Mutating a minibinder against an AsnC family transcriptional regulator

Target sequence: MDAIDRQLIDLLRDNARLPYAELARQVGLSAPAVHERVGKLESSGVIQGYRAEIHPEAVGLPLTAVIGIVHDSSGDTDGILEALREHREIESCYFMAGEESFLCKARVKTISDLERLIIELNRVKGVARTRTAIALSTKWEGRSQSASMERQASAASPG

Starting binder: SLLEKLKGKKVAIIPDFPREASEKFIKKKWAEAEEIYKVAQENLDADEPVVVTLSWDPEEDKQ

Backbone model:
Amino acid sequence: MDAIDRQLIDLLRDNARLPYAELARQVGLSAPAVHERVGKLESSGVIQGYRAEIHPEAVGLPLTAVIGIVHDSSGDTDGILEALREHREIESCYFMAGEESFLCKARVKTISDLERLIIELNRVKGVARTRTAIALSTKWEGRSQSASMERQASAASPG
Amino acid sequence: SLLEKLKGKKVAIIPDFPREASEKFIKKKWAEAEEIYKVAQENLDADEPVVVTLSWDPEEDKQ
Repeated sequence: MDAIDRQLIDLLRDNARLPYAELARQVGLSAPAVHERVGKLESSGVIQGYRAEIHPEAVGLPLTAVIGIVHDSSGDTDGILEALREHREIESCYFMAGEESFLCKARVKTISDLERLIIELNRVKGVARTRTAIALSTKWEGRSQSASMERQASAASPG
Repeated sequence: SLLEKLKGKKVAIIPDFPREASEKFIKKKWAEAEEIYKVAQENLDADEPVVVTLSWDPEEDKQ
């Protein structure tokens, strides 16, 4: 992946609705050349997809929780992961180094929905314990390290 | 009451349950968590912190 590919990724991270003609103008290539490069980024899996970013409150999901999951001595973390995938409420799932096997972010409508999720997760085979931290608010999420942030960091430490 | 003591405070609520916790016990603790959460939502700008951990108690669970 070269410097042009990184520029295209940064532009698309900031606005995925940019037309190929605009991407081309910004990176100094023809629109067909950009189309080819973006297509390769998609087919190789570097670009995993495109999604609208939606405020969860606008779709009735105001409650956010971070859920730690500790696996039991059986060590069947694959079974836990498959069970976690069945819960749409879980938007992020990390396999952790440390006491907790998984750290998950969930978004739900109510405390009762969170209660139901925790009861279900506590019953998953291989789960020894759950620990939940209920978020009072989300300050930001999904912020990328764009090229503009890289240029700012380079300017602050030139050399 | 506990809820009165939490008024005006920045409340963190941490339910923490082992597999051995029964569904009945978890439901009881989540009912408590919901009441605490209502107070916490009223106090979002408070500076004084307090942590309420809702931990498993095997004696309470045996009821």

The structures and binding outcomes here all come from computation, not measurement.

The first candidate was E23W. Glu23, in the binder's second helix, rested against the target's Ile119. Predicted affinity decreased relative to the starting sequence. The model could not place this binder with confidence, so the cause was uncertain, though tryptophan may have been too bulky for the site.

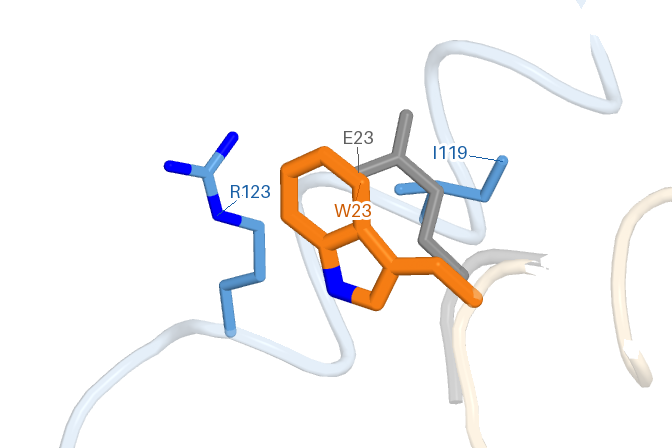
E23W beside the target's Ile119 and Arg123, with the old side chain gray, the new one orange and target residues blue. Only one of the repeated predictions is pictured each time, with dashes for its possible hydrogen bonds; the description keeps to bonds found in a majority of the models.

Next came I14V, in the binder's first strand, where Ile14 lay against the target's Arg131. The modelled hold on the target was about as tight as before. Valine kept the contact, suggesting that isoleucine's extra carbon added little. The parent sequence stayed as it was.

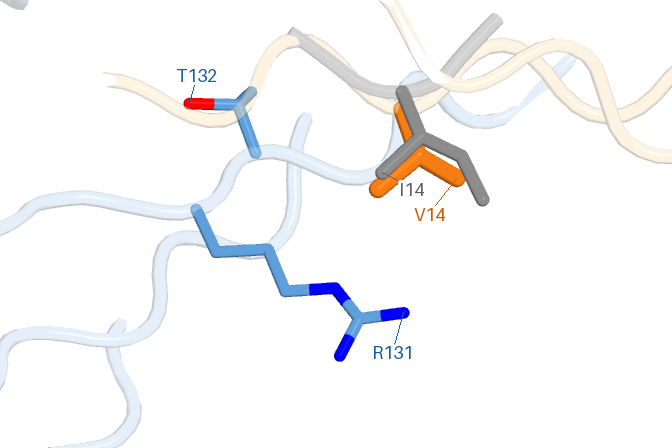
I14V with the target's Arg131 and Thr132.

P15V changed the neighboring strand residue, a proline that touched the target's Thr132 and shared a backbone hydrogen bond with it. The binder showed a large predicted gain in affinity, and this candidate became the parent sequence. Valine kept the hydrogen bond but lost the packing, so the contacts did not explain the gain. A likely reason is that valine suits a strand, whereas proline restricts the backbone and lacks the amide hydrogen used in strand pairing.

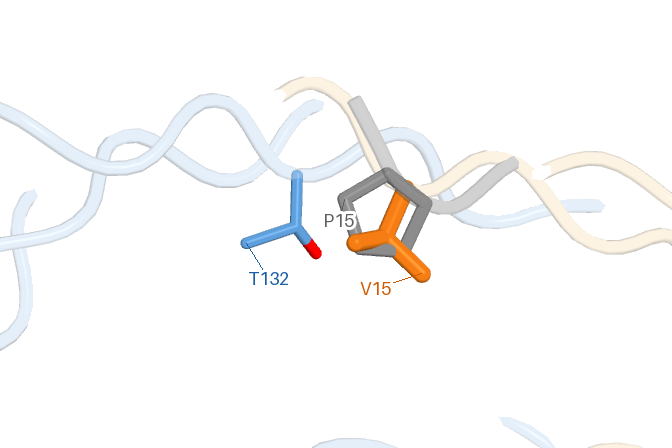
P15V with the target's Thr132.

D16H replaced a strand aspartate that formed a salt bridge with the target's Arg129 and leaned on its Arg131. Carrying it, the binder was impaired in predicted binding. Histidine still touched Arg131, and the binder's Phe17 picked up the target's Ile118, but the salt bridge disappeared. A bulkier, mostly neutral ring probably offered nothing in its place between these arginines.

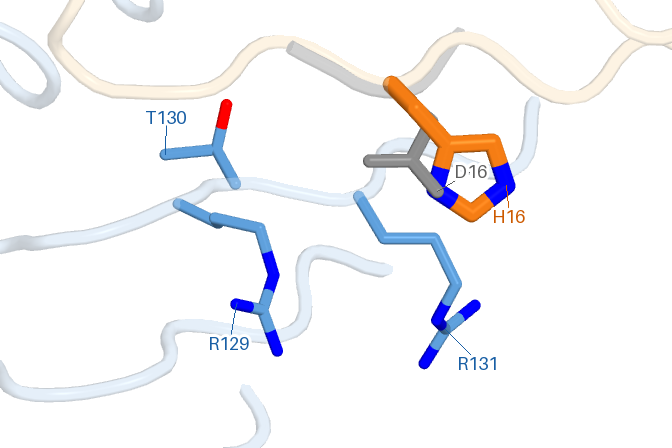
D16H with the target's Arg129, Thr130 and Arg131.

V11G removed a side chain in the same strand that only grazed the target's Leu136. Computed affinity fell sharply. The faint contact remained, while the target's Arg123 traded a salt bridge with the binder's Glu23 for hydrogen bonds to the binder's backbone. Flexible glycine may have unsettled the strand or the fold behind it.

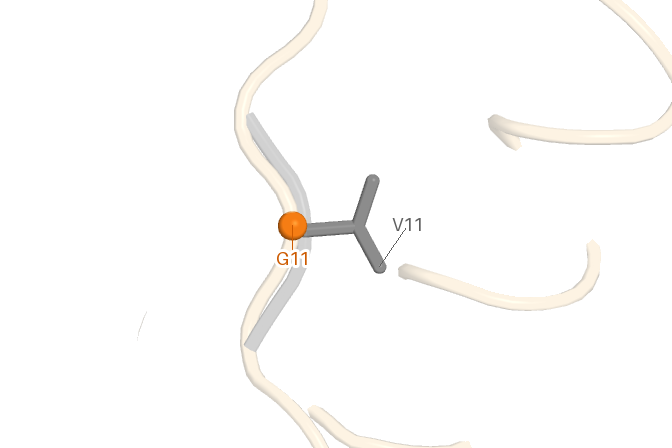
V11G, with no target residue near enough to be drawn.

R19H fell in the loop after the strand. The binder's Arg19 hydrogen bonded to the backbone of the target's Val124 and Val127, and met its Ala128 through both packing and a backbone bond. The predicted grip was neither tighter nor looser. Histidine preserved the Ala128 contacts and bonded to the target's Asn122 instead of the valines, apparently an even trade. The mutation was not kept.

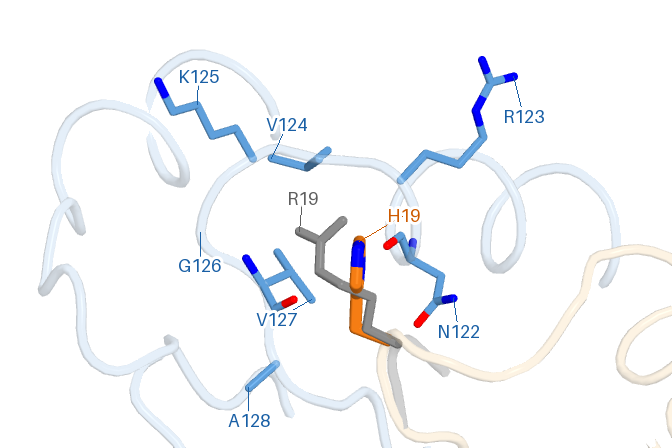
R19H with the target's Asn122, Val124, Val127 and Ala128.

D16T/W30F combined strand and helix mutations. The binder's Asp16 contacted the target's Arg129 and Arg131, while Trp30 covered the target's Ile111, Leu114, Glu115, Ile118, Thr132 and Ile134. The pair brought a predicted gain in affinity and joined the parent sequence. Thr16 exchanged the salt bridge for a hydrogen bond to the backbone of the target's Thr130. Phe30 kept the contacts with the target's helix but released Thr132 and Ile134, and the binder's Ile14 and Val15 gained packing on the target's strand. The smaller ring may have let the strands settle together, although this candidate alone could not separate the mutations.

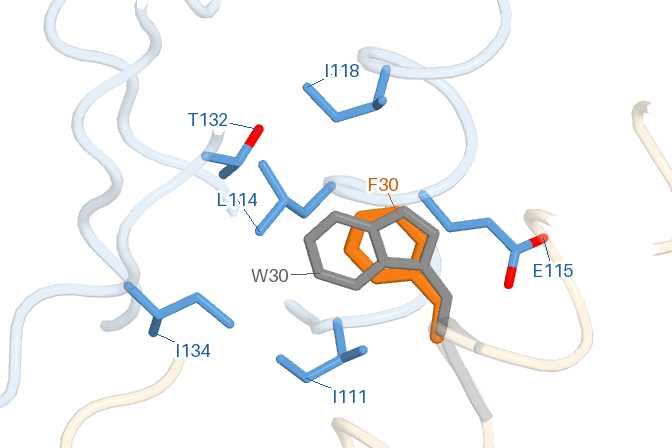
W30F with the target's Ile111, Leu114, Glu115, Ile118, Thr132 and Ile134.

In V15I/F30L, the binder's Val15 had been bonded to and resting on the target's Thr132, and Phe30 had covered the patch from Ile111 to Ile118. With both mutations, modelled binding was badly impaired. Leu30 touched the same residues and Ile15 kept the backbone bond, but packing along the strand thinned and Thr16 lost its hydrogen bond. Leucine may have filled the patch less well than a flat ring, or isoleucine may have crowded the strand.

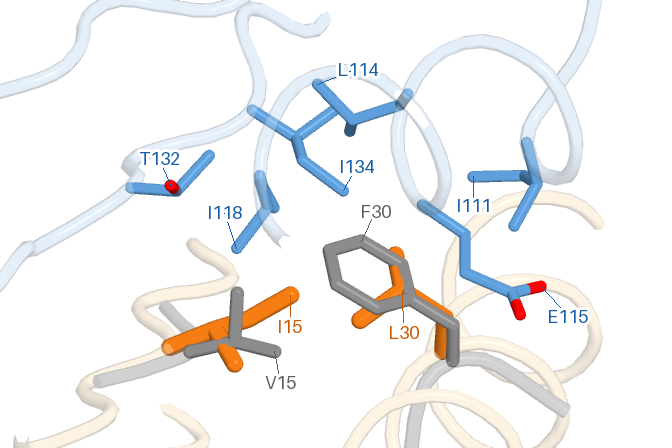
V15I/F30L with the target's Ile111, Leu114, Glu115, Ile118, Thr132 and Ile134.

K10W/P18T altered both ends of the binder's strand. Lys10 touched the target's Leu136, and the backbone of Pro18 hydrogen bonded to its Asn122. Predicted affinity decreased against the parent sequence. Both contacts survived, yet the binder's Val15 and Thr16 lost packing on the target's Thr132 and Arg131, and Thr16 lost its hydrogen bond. Either mutation could have shifted the strand, and a new salt bridge from Arg19 to the target's Asp72 seemingly did not compensate.

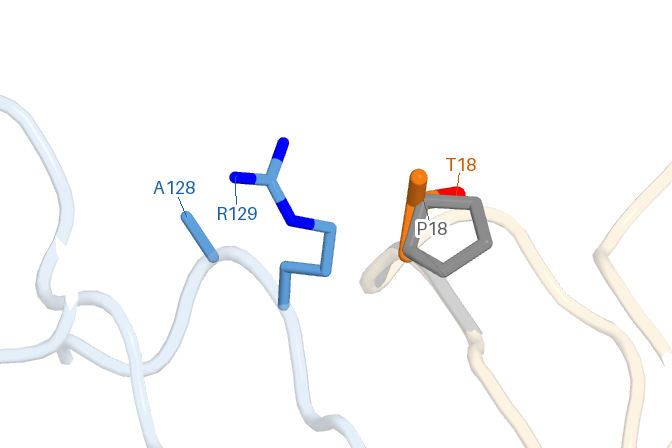
P18T with the target's Ala128 and Arg129.

K27R swapped a helix lysine that lay across the target's Glu115 and Ile119 and formed a salt bridge with the glutamate. The computed hold stayed about the same. Arginine reproduced these contacts, as might be expected of another long, positive side chain, and the parent sequence kept its lysine.

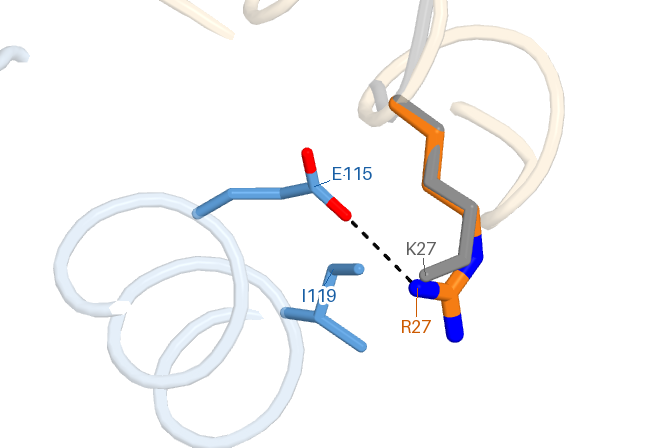
K27R with the target's Glu115 and Ile119.

I26M changed the adjacent helix residue, which sat against the target's Ile119. The binder gained predicted affinity, and the mutation was carried forward. Methionine retained Ile119 and also reached the target's Asn122, so its longer, flexible chain probably followed the target's helix better. Elsewhere, the binder's Gln41 regained a hydrogen bond to the backbone of the target's Leu136, while Val15 lost its packing on Thr132.

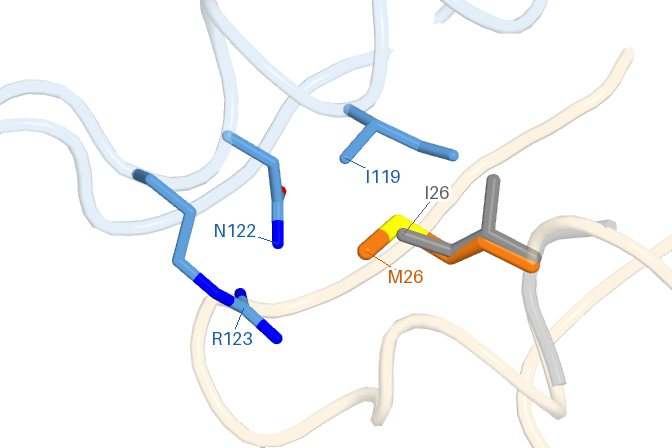
I26M with the target's Ile119, Asn122 and Arg123.

F17D/Y37W replaced two of the binder's aromatics. Phe17, in the strand, touched the target's Ile118 and paired with the backbone of Thr130, while Tyr37, in the helix, contacted the target's Leu63, Ile111 and Ile134. This candidate was predicted to bind far less well. Asp17 kept the backbone bond but lost Ile118, Trp37 lost Ile134, and the binder's Thr16 and Pro18 lost hydrogen bonds. A charge beside a hydrophobic surface was plausibly costly, but the larger ring may also have fitted poorly.

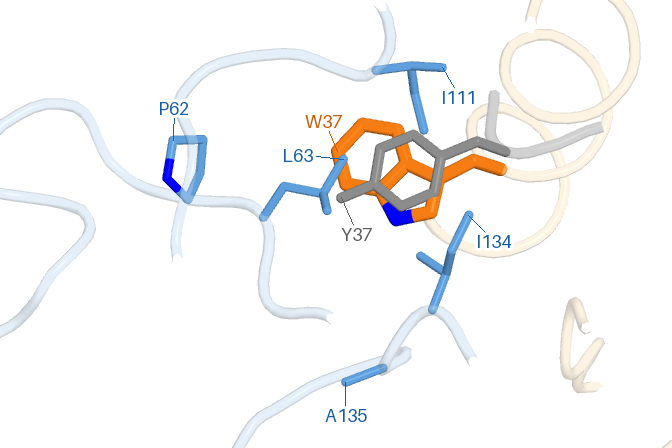
Y37W with the target's Leu63, Ile111 and Ile134.

F17T/R19E changed the same phenylalanine, with its Ile118 and Thr130 contacts, along with the binder arginine that engaged the target's loop from Val124 to Ala128. Modelled affinity dropped steeply. Thr17 made new hydrogen bonds to the target's Asn122 and Thr130 but gave up Ile118. Glu19 lost the bonds to the valines and sat near the target's like-charged Asp72. Lost hydrophobic packing and charge repulsion could both have contributed.

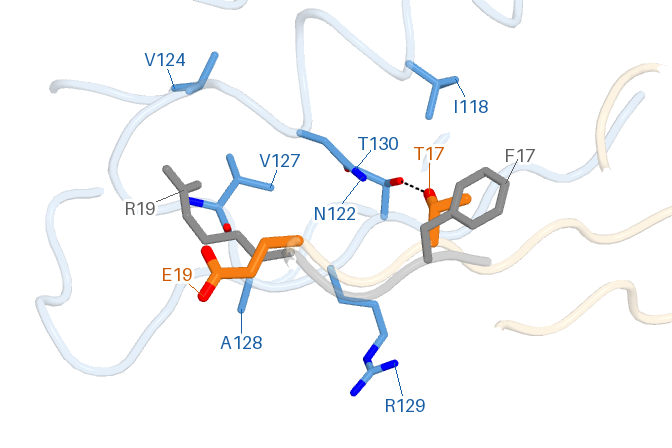
F17T/R19E with the target's Ile118, Asn122, Val124, Val127, Ala128 and Thr130.

K27F/E34H lay along the binder's helix, where Lys27 contacted the target's Glu115 and Ile119, and Glu34 touched its Ile111. The predicted hold was much looser. No reliable bound arrangement emerged, so the new contacts were unknown. Phenylalanine could not have kept the salt bridge to Glu115, but the histidine may have mattered too.

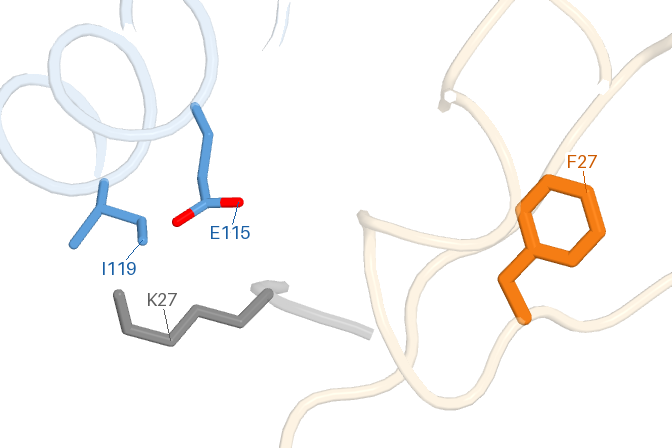
K27F, laid onto the earlier design's pose, with the target's Glu115 and Ile119.

T16D restored the binder's original aspartate in place of a threonine that bonded to the backbone of the target's Thr130 and touched Arg131. Computed affinity was on a par with the parent sequence, which kept threonine. The salt bridge to the target's Arg129 returned and the Thr130 bond went. The two residues looked interchangeable, which suggested that W30F had supplied most of the earlier D16T/W30F gain.

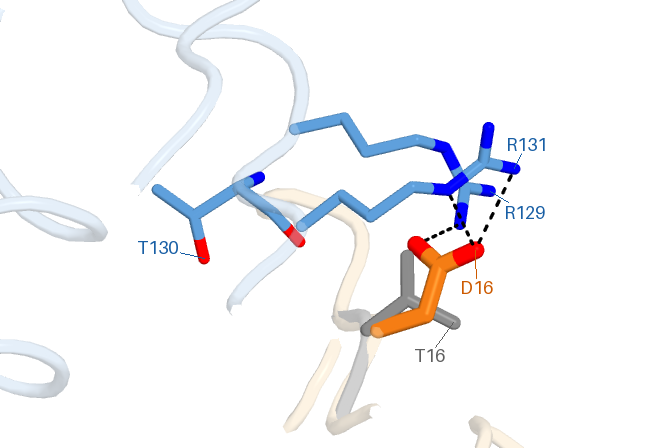
T16D with the target's Arg129, Thr130 and Arg131.

K27R was then tried with Met26 next door, the binder's Lys27 still contacting the target's Glu115 and Ile119. Carrying it, the binder was essentially unchanged in predicted binding. Arginine again kept the packing and the salt bridge, so either positive residue seemed to serve, and lysine stayed.

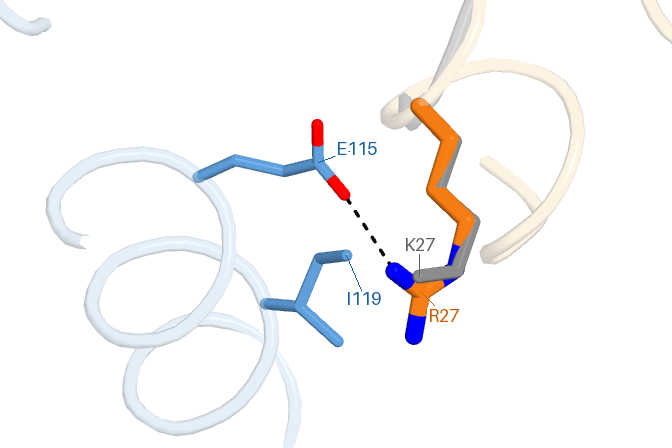
K27R with the target's Glu115 and Ile119.

V15A/E23L changed the binder's strand valine, which paired with the backbone of the target's Thr132, and the helix glutamate resting on its Ile119. Predicted affinity decreased. Both contacts persisted, but the binder's Thr16 lost its hydrogen bond and Arg131 contact, and Lys27 no longer leaned on the target's Glu115. Alanine's weaker preference for strands may have been responsible, or leucine may have been a poor substitute at a partly polar site.

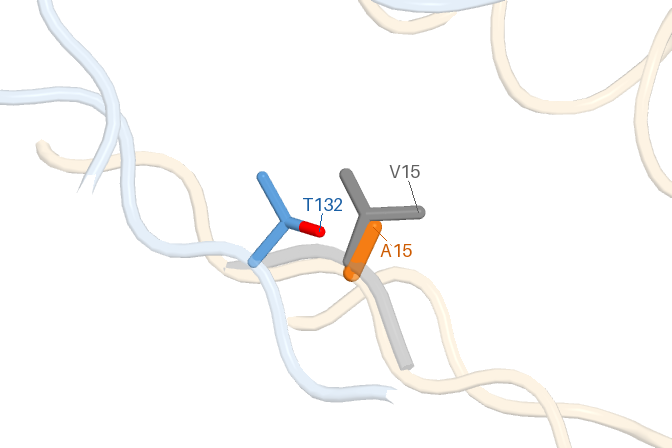
V15A with the target's Thr132.

The best design overall carried P15V/D16T/W30F/I26M. It had a confidently modelled interface and was predicted to bind far better than the starting binder.

Final sequence: SLLEKLKGKKVAIIVTFPREASEKFMKKKFAEAEEIYKVAQENLDADEPVVVTLSWDPEEDKQ

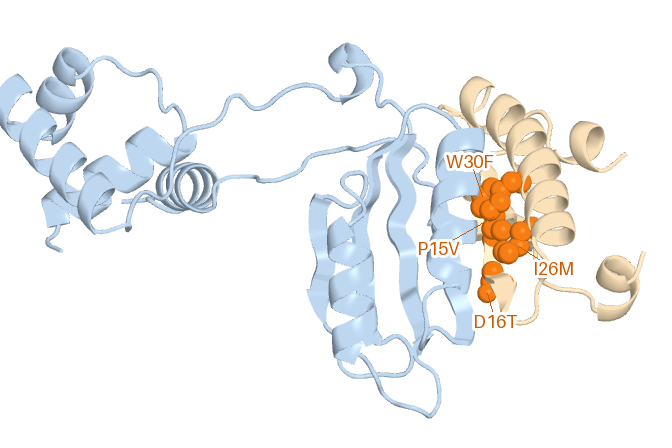
The final complex, with the target pale blue, the binder pale orange and the side chains that differ from the start as orange spheres.

For this target, the predictions favored a binder strand, spanning positions 13 to 19, that paired backbone to backbone with the target's Ala128 to Ile134. Valine was the clear preference over proline at binder position 15. Position 14 accepted isoleucine or valine, 16 threonine or aspartate, and 19 arginine or histidine. Phe17 supplied hydrophobic contact with the target's Ile118.

They also favored a binder helix covering the target's hydrophobic face, with methionine at 26 reaching Ile119 and Asn122, lysine or arginine at 27 beside Glu115, and phenylalanine at 30 over Ile111, Leu114 and Ile118. The binder's Glu23, Glu34 and Tyr37 completed that surface.

The predictions argued against glycine at binder position 11, histidine at 16 and tryptophan at 23. Small polar residues at 17, a negative charge at 19, an aromatic at 27, leucine at 30 and tryptophan at 37 also looked risky, though each was tested only alongside another mutation.